# Tuning a minibinder against a bacterial SnoaL-like domain-containing protein

Target sequence: MVFQLLWTQAVVDPLGEMVARNFVDHLANRDLDRTTALLSAKVNFDGKVVEGEEARSAFLQRTFAAHPASIRFSRVTVMTGPQAVARFGRPPARLGTLNLDRALVVLARRKIGGLVLVLEEEDRIPGRWRVVALTD

Starting binder: MEDEKFEEIKRALRSLVEKVSKESKGKSKEEKEEIILKLVESVLDVLDIVDLSPDDAEKLLSDFLSKIEEIFEEDQ

Predicted structure:
Amino acid sequence: MVFQLLWTQAVVDPLGEMVARNFVDHLANRDLDRTTALLSAKVNFDGKVVEGEEARSAFLQRTFAAHPASIRFSRVTVMTGPQAVARFGRPPARLGTLNLDRALVVLARRKIGGLVLVLEEEDRIPGRWRVVALTD
Amino acid sequence: MEDEKFEEIKRALRSLVEKVSKESKGKSKEEKEEIILKLVESVLDVLDIVDLSPDDAEKLLSDFLSKIEEIFEEDQ
């Protein structure tokens, strides 16, 4: 019983983790098309909500242009939303409404600073994990 | 493709099918058909996301479709 309860509360969805790690890899490689493909239709970029494929791609393209040095992440940690809240508290209000009970939270560390991602199953379609919020 | 990546994807897809199968118990035939369509859509989405050879993608899709038939036909 106790081991099952701990496992249930700590279990990161394997497909969600795979999508999260692929997104981080694509971002690090500055792969615009593959990174954009893993964004939700409506994404909160550090308080700015961007909607539509062209707008999301354009936002990433401007972001890559503003950071011409390659992005390297030394450590990527994937947590459930409840795990992340327990460890770090609730996210900033500028990220808007998040369904943390069903979400994954990713901390991707850089040499200086880091990146926080939130992923959810888009349209509540099982297995359709997408990045809904991104902040550094 | 690395054998560990292939097996990881396979396990993730099987976990998805099992989760959806559990959630579909007791639903009508029409509801189950809609669930299956969404599940197929999700798997095709996953296969598009991962960088697989055509042979590996075909193997994973075949395994998935077999699992769908096995699980959902038992409810008929």

Every structure and binding outcome here is a computer prediction, with nothing measured at the bench.

## 1. S15H

S15, on the binder's first helix, rests against target P14. In this model, S15H appears to improve binding, and it becomes the baseline. Histidine keeps that contact, while binder L16 loses touch with target L15. The imidazole ring probably covers the proline better than a small serine does.

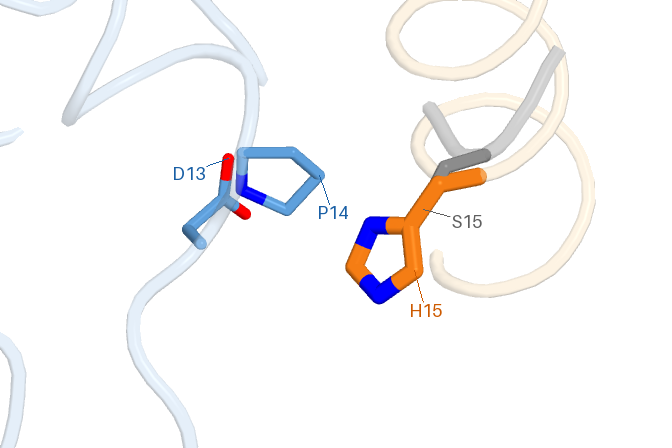
S15H beside target D13 and P14, with the old side chain gray, the new one orange and target residues blue. Here and below, any dashes link polar atoms that lie close in one sampled model; the text goes by what most predictions agree on, which may be fewer bonds.

## 2. S42E/V46M

On helix 2, binder S42 hydrogen-bonds to the backbone of target P126, and binder V46 meets target L15. The predicted outcome of S42E/V46M is a large loss of affinity. No reliable complex emerges, so there are no new contacts to read. A long, charged glutamate may fit poorly against the target's loop, but methionine could also contribute.

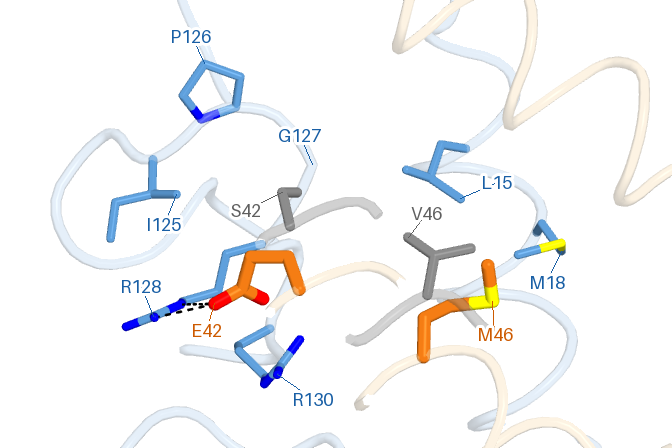
S42E/V46M near target L15, M18 and the I125 to R128 loop.

## 3. I9L

Binder I9, on helix 1, lies against target M18. With I9L in place, the binder is predicted to roughly match the baseline, and the change is dropped. Leucine keeps the contact, and binder S42 also touches target G127. The two similarly sized hydrocarbons seem interchangeable here.

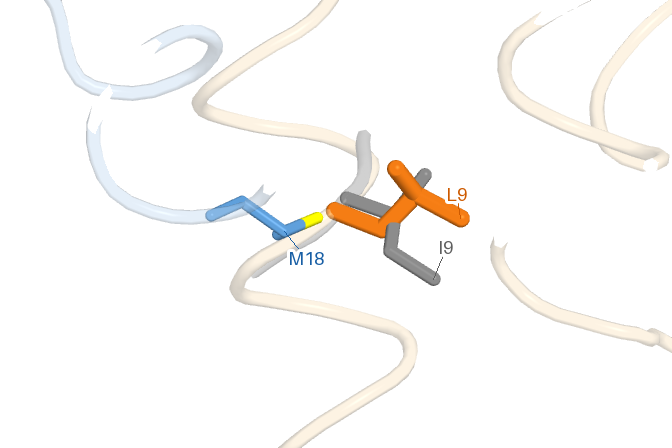
I9L beside target M18.

## 4. L16V

Binder L16 reaches from helix 1 to target P126 and G127. In the model, L16V weakens binding. Valine touches target L15 instead, while binder K38, L39 and S42 pick up contacts along target I125 to G127. Those gains apparently cannot replace leucine's reach to the loop.

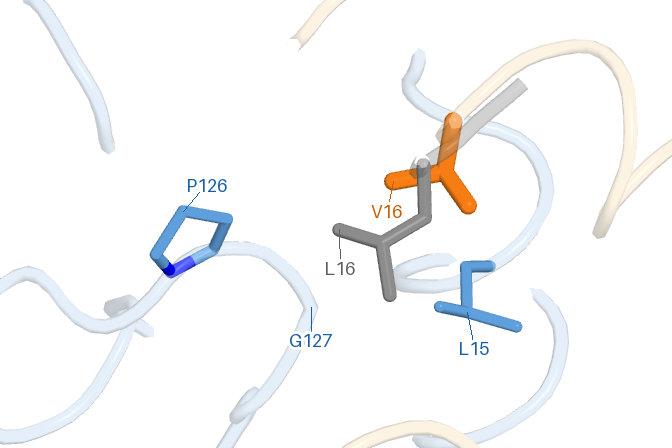
L16V with target L15, P126 and G127.

## 5. I49V

Binder I49, on helix 2, leans on target L38. For I49V, the prediction is a loss of affinity. Valine still meets that leucine, and binder L16 regains target L15. With one carbon fewer, valine likely buries less nonpolar surface, even though its partner is unchanged.

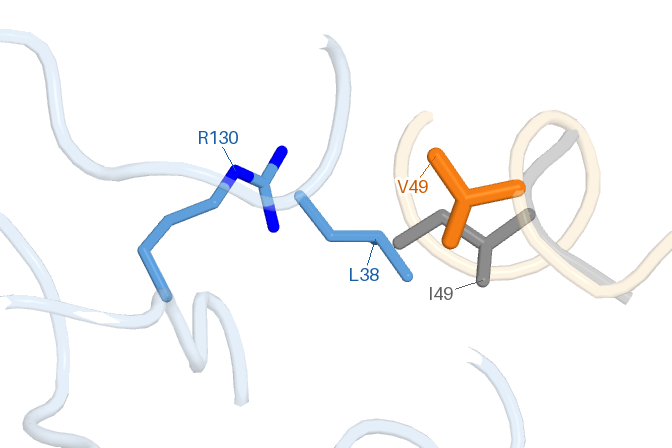
I49V near target L38 and R130.

## 6. K19R/D51E

Binder K19, on helix 1, forms salt bridges with target D13 and E121. Binder D51, in the loop after helix 2, pairs with target R34. With K19R/D51E, the binder is predicted to outbind the baseline, and both changes carry forward.

All these bridges persist, and binder K38 now touches target P126. Arginine's broad charged group may span two acids better, or glutamate may reach its partner more easily. The trial cannot separate these effects.

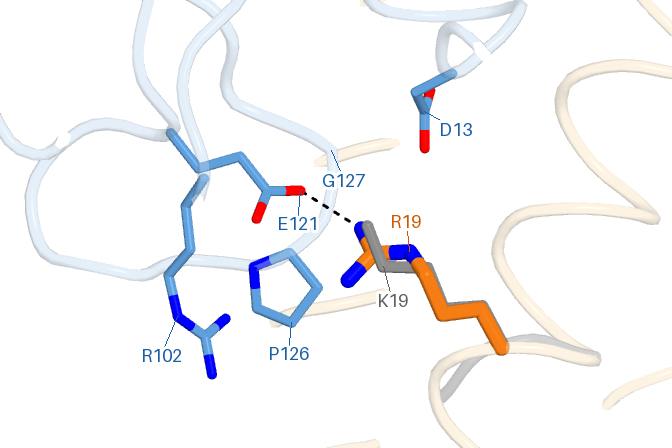
K19R with target D13, R102, E121, P126 and G127.

## 7. H15I/D45Y

Binder H15 covers target P14, and D45, on helix 2, forms a salt bridge with target R130. In this model, H15I/D45Y leaves the binder worse at binding.

Isoleucine stays on the proline. Tyrosine touches target L38, R128 and R130, and hydrogen-bonds to R130 and the W129 backbone. These extra contacts may not repay the lost charge pair, though removing histidine could also be the cost.

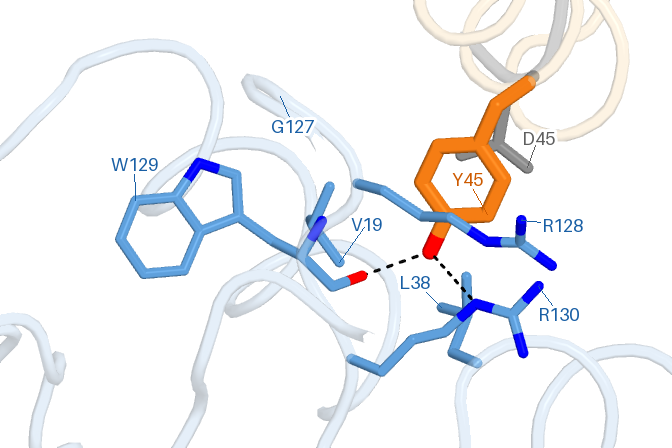
D45Y among target L38, R128, W129 and R130.

## 8. S42I

Binder S42 still holds its hydrogen bond to the target P126 backbone. The predicted result of S42I is lower affinity. Isoleucine sits against target I125 and G127 but has no hydroxyl to offer, and binder K38 leaves target P126. This single change suggests that the small hydrogen-bonding side chain is worth more than added packing.

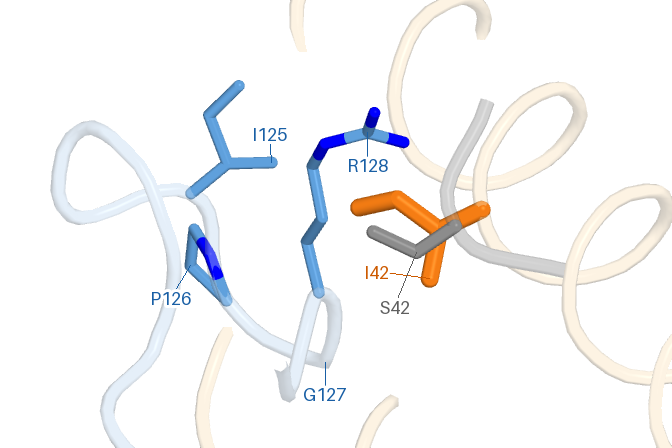
S42I beside target I125, P126, G127 and R128.

## 9. V46A/V50D

Binder V46 and V50, a turn apart on helix 2, contact target L15 and M18 respectively. With V46A/V50D, the modelled binder falls far below the baseline.

The binder shifts on the target. Its A46 makes a backbone hydrogen bond to target N22, and its D50 pairs with target R34. Other contacts form, but the binder's S42 hydrogen bond and I49 packing disappear. Shrinking one nonpolar residue and charging another probably undermines the hydrophobic patch that positions the helix.

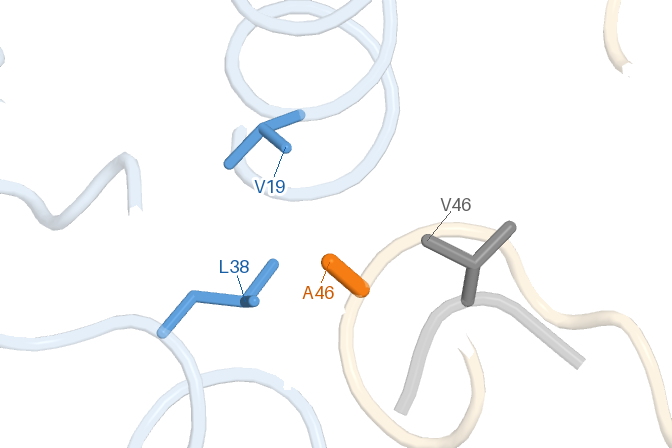
V46A near target V19 and L38, with the old binder superimposed on the new pose.

## 10. Q76N

Q76, the binder's last residue, has no lasting contact with the target. In the model, Q76N leaves binding about the same and is not kept. Asparagine finds no partner either, as might be expected for a similar side chain away from the interface.

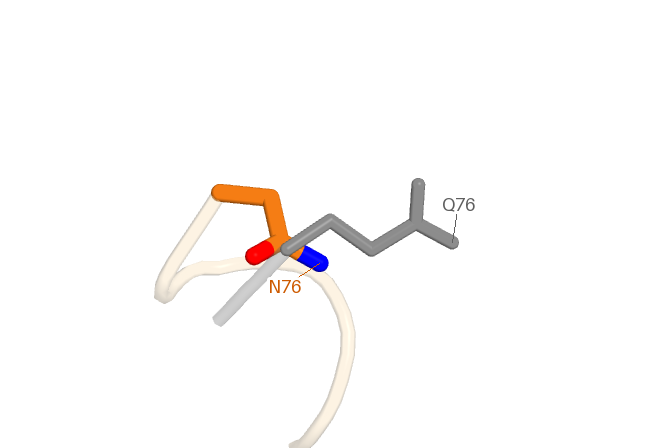
Q76N, with the old binder superimposed on the new pose and no target residue near enough to draw.

## 11. H15K/D45E

Binder H15 sits on target P14, and binder D45 pairs with target R130. For H15K/D45E, the predicted outcome is weaker binding.

Lysine keeps the proline contact, and glutamate bridges both target R128 and R130. Binder S42 gains target R128, while binder K38 loses target P126. Since the charge pairing survives, the loss of histidine's ring is a plausible cause, although neither change is isolated.

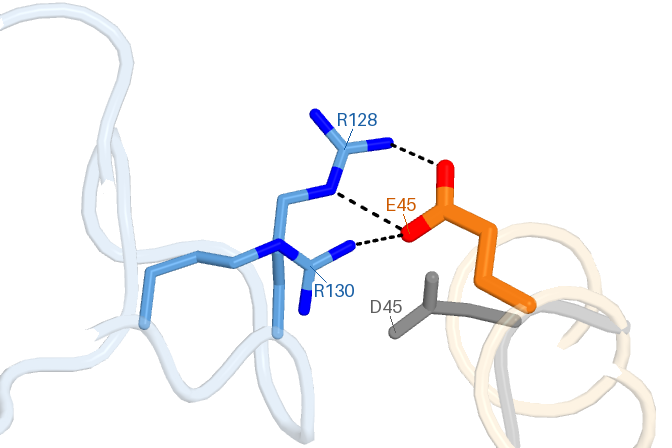
D45E with target R128 and R130.

## 12. A12S/S42D

Binder A12, on helix 1, nestles against target P14 and L15, while binder S42 bonds to the target P126 backbone. With A12S/S42D, the binder is predicted to underperform the baseline badly.

The model cannot place it with confidence. Serine may be too polar for alanine's site, and aspartate cannot normally donate a hydrogen bond as serine does. Both designs with an acid at 42 lose a dependable pose, but each carries a second change.

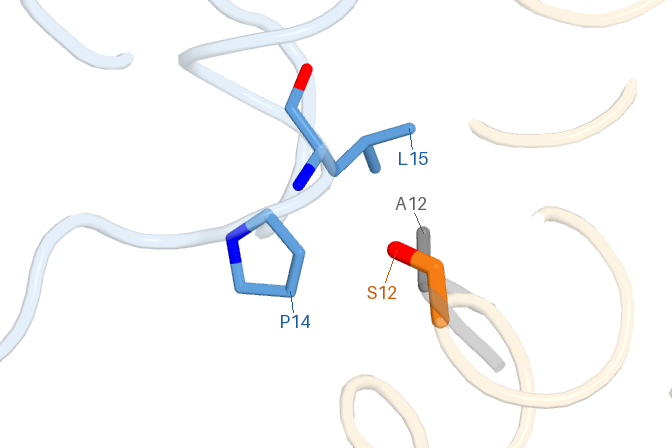
A12S near target P14 and L15, with the variant superimposed on the earlier design's pose.

## 13. D45E/V46W

Binder D45 pairs with target R130, and its neighbour V46 touches target L15. In this model, D45E/V46W leaves binding no better or worse, so the baseline stays.

Glutamate again bridges target R128 and R130. Tryptophan reaches target L15 and M18, but binder V50 loses M18, so one contact may simply replace another. Position 46 can apparently accept bulk, and the tolerance of D45E here points tentatively to H15K as the problem in trial 11.

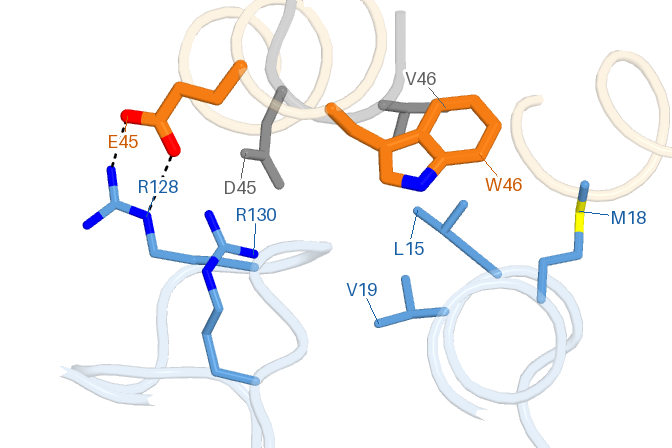
V46W/D45E with target L15, M18, V19, R128 and R130.

## 14. D55E

Binder D55, on helix 3, makes no persistent target contact. The prediction for D55E is essentially unchanged affinity, and it is set aside. Glutamate preserves the charge and likewise finds no partner.

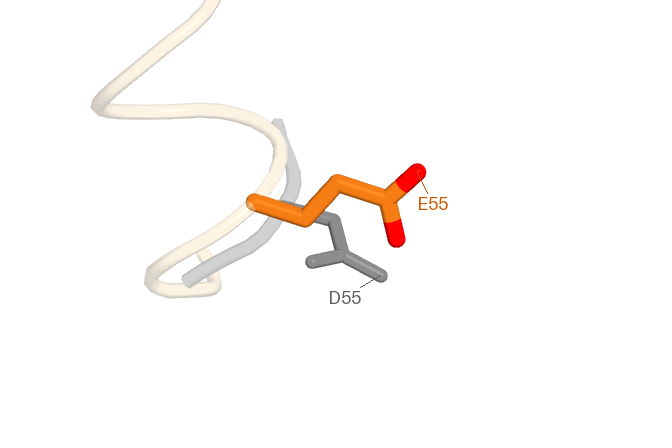
D55E, with no target residue close enough to draw.

## 15. R19A

Binder R19 bridges target D13 and E121. With R19A in place, predicted binding drops far below the baseline. Alanine makes no stable contact, and binder K38 loses target P126. Because this change is made alone, it is good evidence that the long, positive side chain anchors the modelled interface.

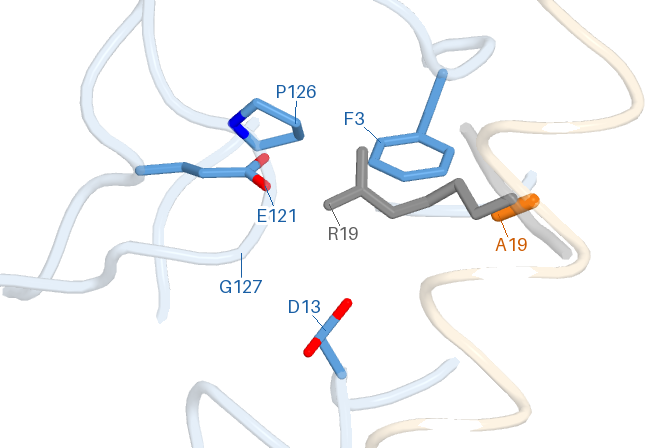
R19A near target D13, E121, P126 and G127.

## 16. L16F/E51R

Binder L16 contacts target P126 and G127, and binder E51 pairs with target R34. In the model, L16F/E51R makes binding much worse.

Phenylalanine keeps both loop contacts and adds target L15. The new arginine lies against target R34, putting two positive charges where a salt bridge was. Repulsion is the likelier explanation, though crowding by the ring cannot be excluded.

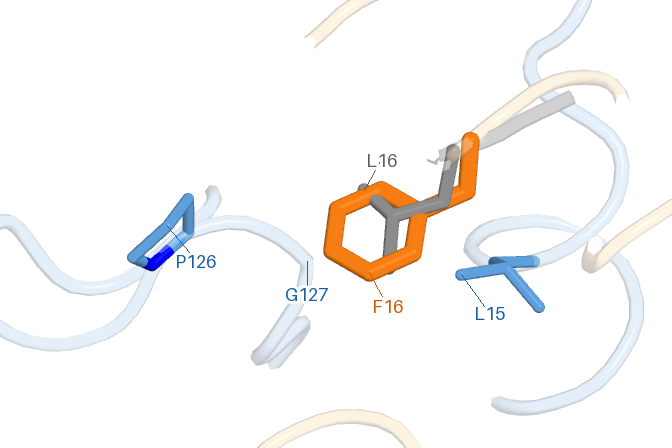
L16F with target L15, P126 and G127.

## 17. I9T/V20R

On helix 1, binder I9 now only grazes target M18, and V20 rests on target P126. The predicted outcome of I9T/V20R is reduced affinity.

Both replacements keep those partners, while binder D45 gains target R128 and binder K38 loses target P126. The contacts offer no clear explanation, although both changes put polar groups beside nonpolar target residues.

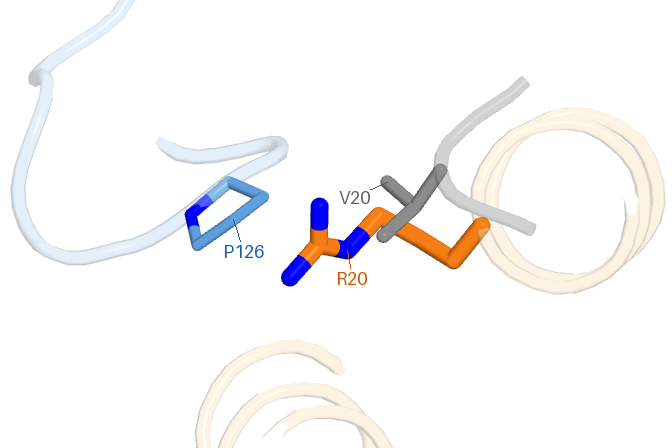
V20R beside target P126.

## 18. S24A/V50F

Binder S24, on helix 1, has no regular target partner, while binder V50 touches target M18. With S24A/V50F, the binder is predicted to outbind the baseline by a wide margin, and the pair is adopted.

Alanine stays clear of the target. Phenylalanine spreads over target M18, V19 and N22, and binder E8 also meets M18. The ring probably covers helix surface that valine cannot reach, though alanine might help by stabilizing its own helix.

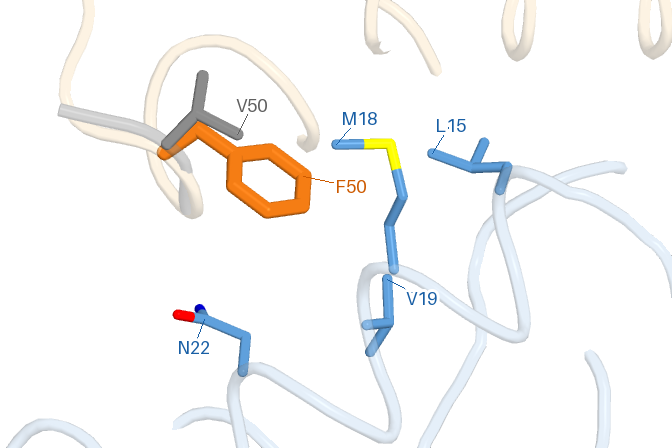
V50F with target L15, M18, V19 and N22.

## 19. E8F/F50I

Binder E8, on helix 1, touches target M18, and binder F50 spans target M18, V19 and N22. In this model, E8F/F50I leaves the binder far worse at binding.

The new phenylalanine meets target P14, and binder L13 and L16 gain target L15. Isoleucine at 50, however, retains only target M18. This supports the value of a broad ring there, although E8F may share responsibility.

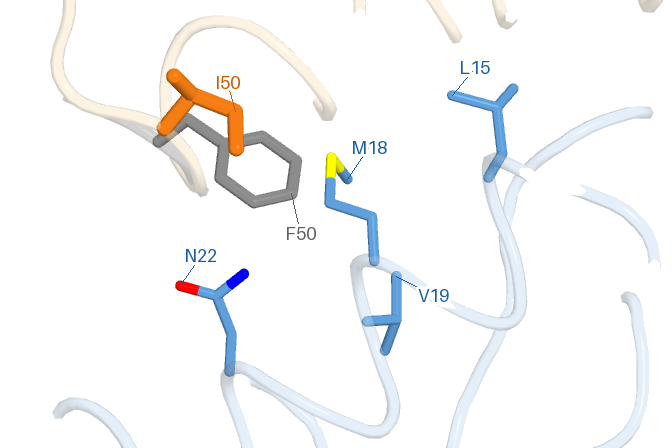
F50I with target L15, M18, V19 and N22.

## What this target wants from a binder

The best design comes from trial 18 and carries S15H/K19R/S24A/V50F/D51E. Its complex is modelled with confidence, and its predicted binding is far better than the starting binder's.

Final sequence: MEDEKFEEIKRALRHLVERVSKEAKGKSKEEKEEIILKLVESVLDVLDIFELSPDDAEKLLSDFLSKIEEIFEEDQ

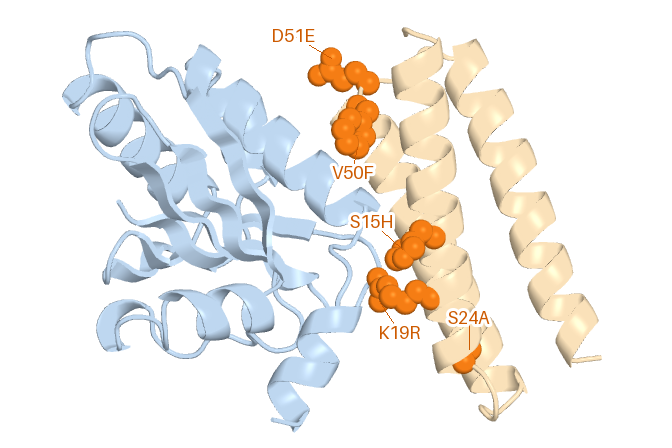
The final complex, with the target pale blue, the binder pale orange and side chains that differ from the start as orange spheres.

The predictions favor broad coverage of the target's P14 to N22 helix, with binder H15 on the proline and an aromatic ring at binder position 50. Binder A12 and nonpolar residues at 9 and 46 complete this patch. Nearby, isoleucine at 49 suits target L38 better than valine does.

At the target's P126 loop, they favor the reach of binder L16, nonpolar V20 and, especially, the hydrogen-bonding S42. They also favor complementary charges: binder R19 against target D13 and E121, an acid at 45 against target R130, and another at 51 against target R34.

Designs fare worse in the model when they shorten binder residues 16, 19 or 49, or replace S42. Paired changes also caution against adding polarity to the nonpolar patch or a positive charge opposite target R34. Extra contacts alone do not ensure a predicted gain, and conservative swaps away from the interface make little difference.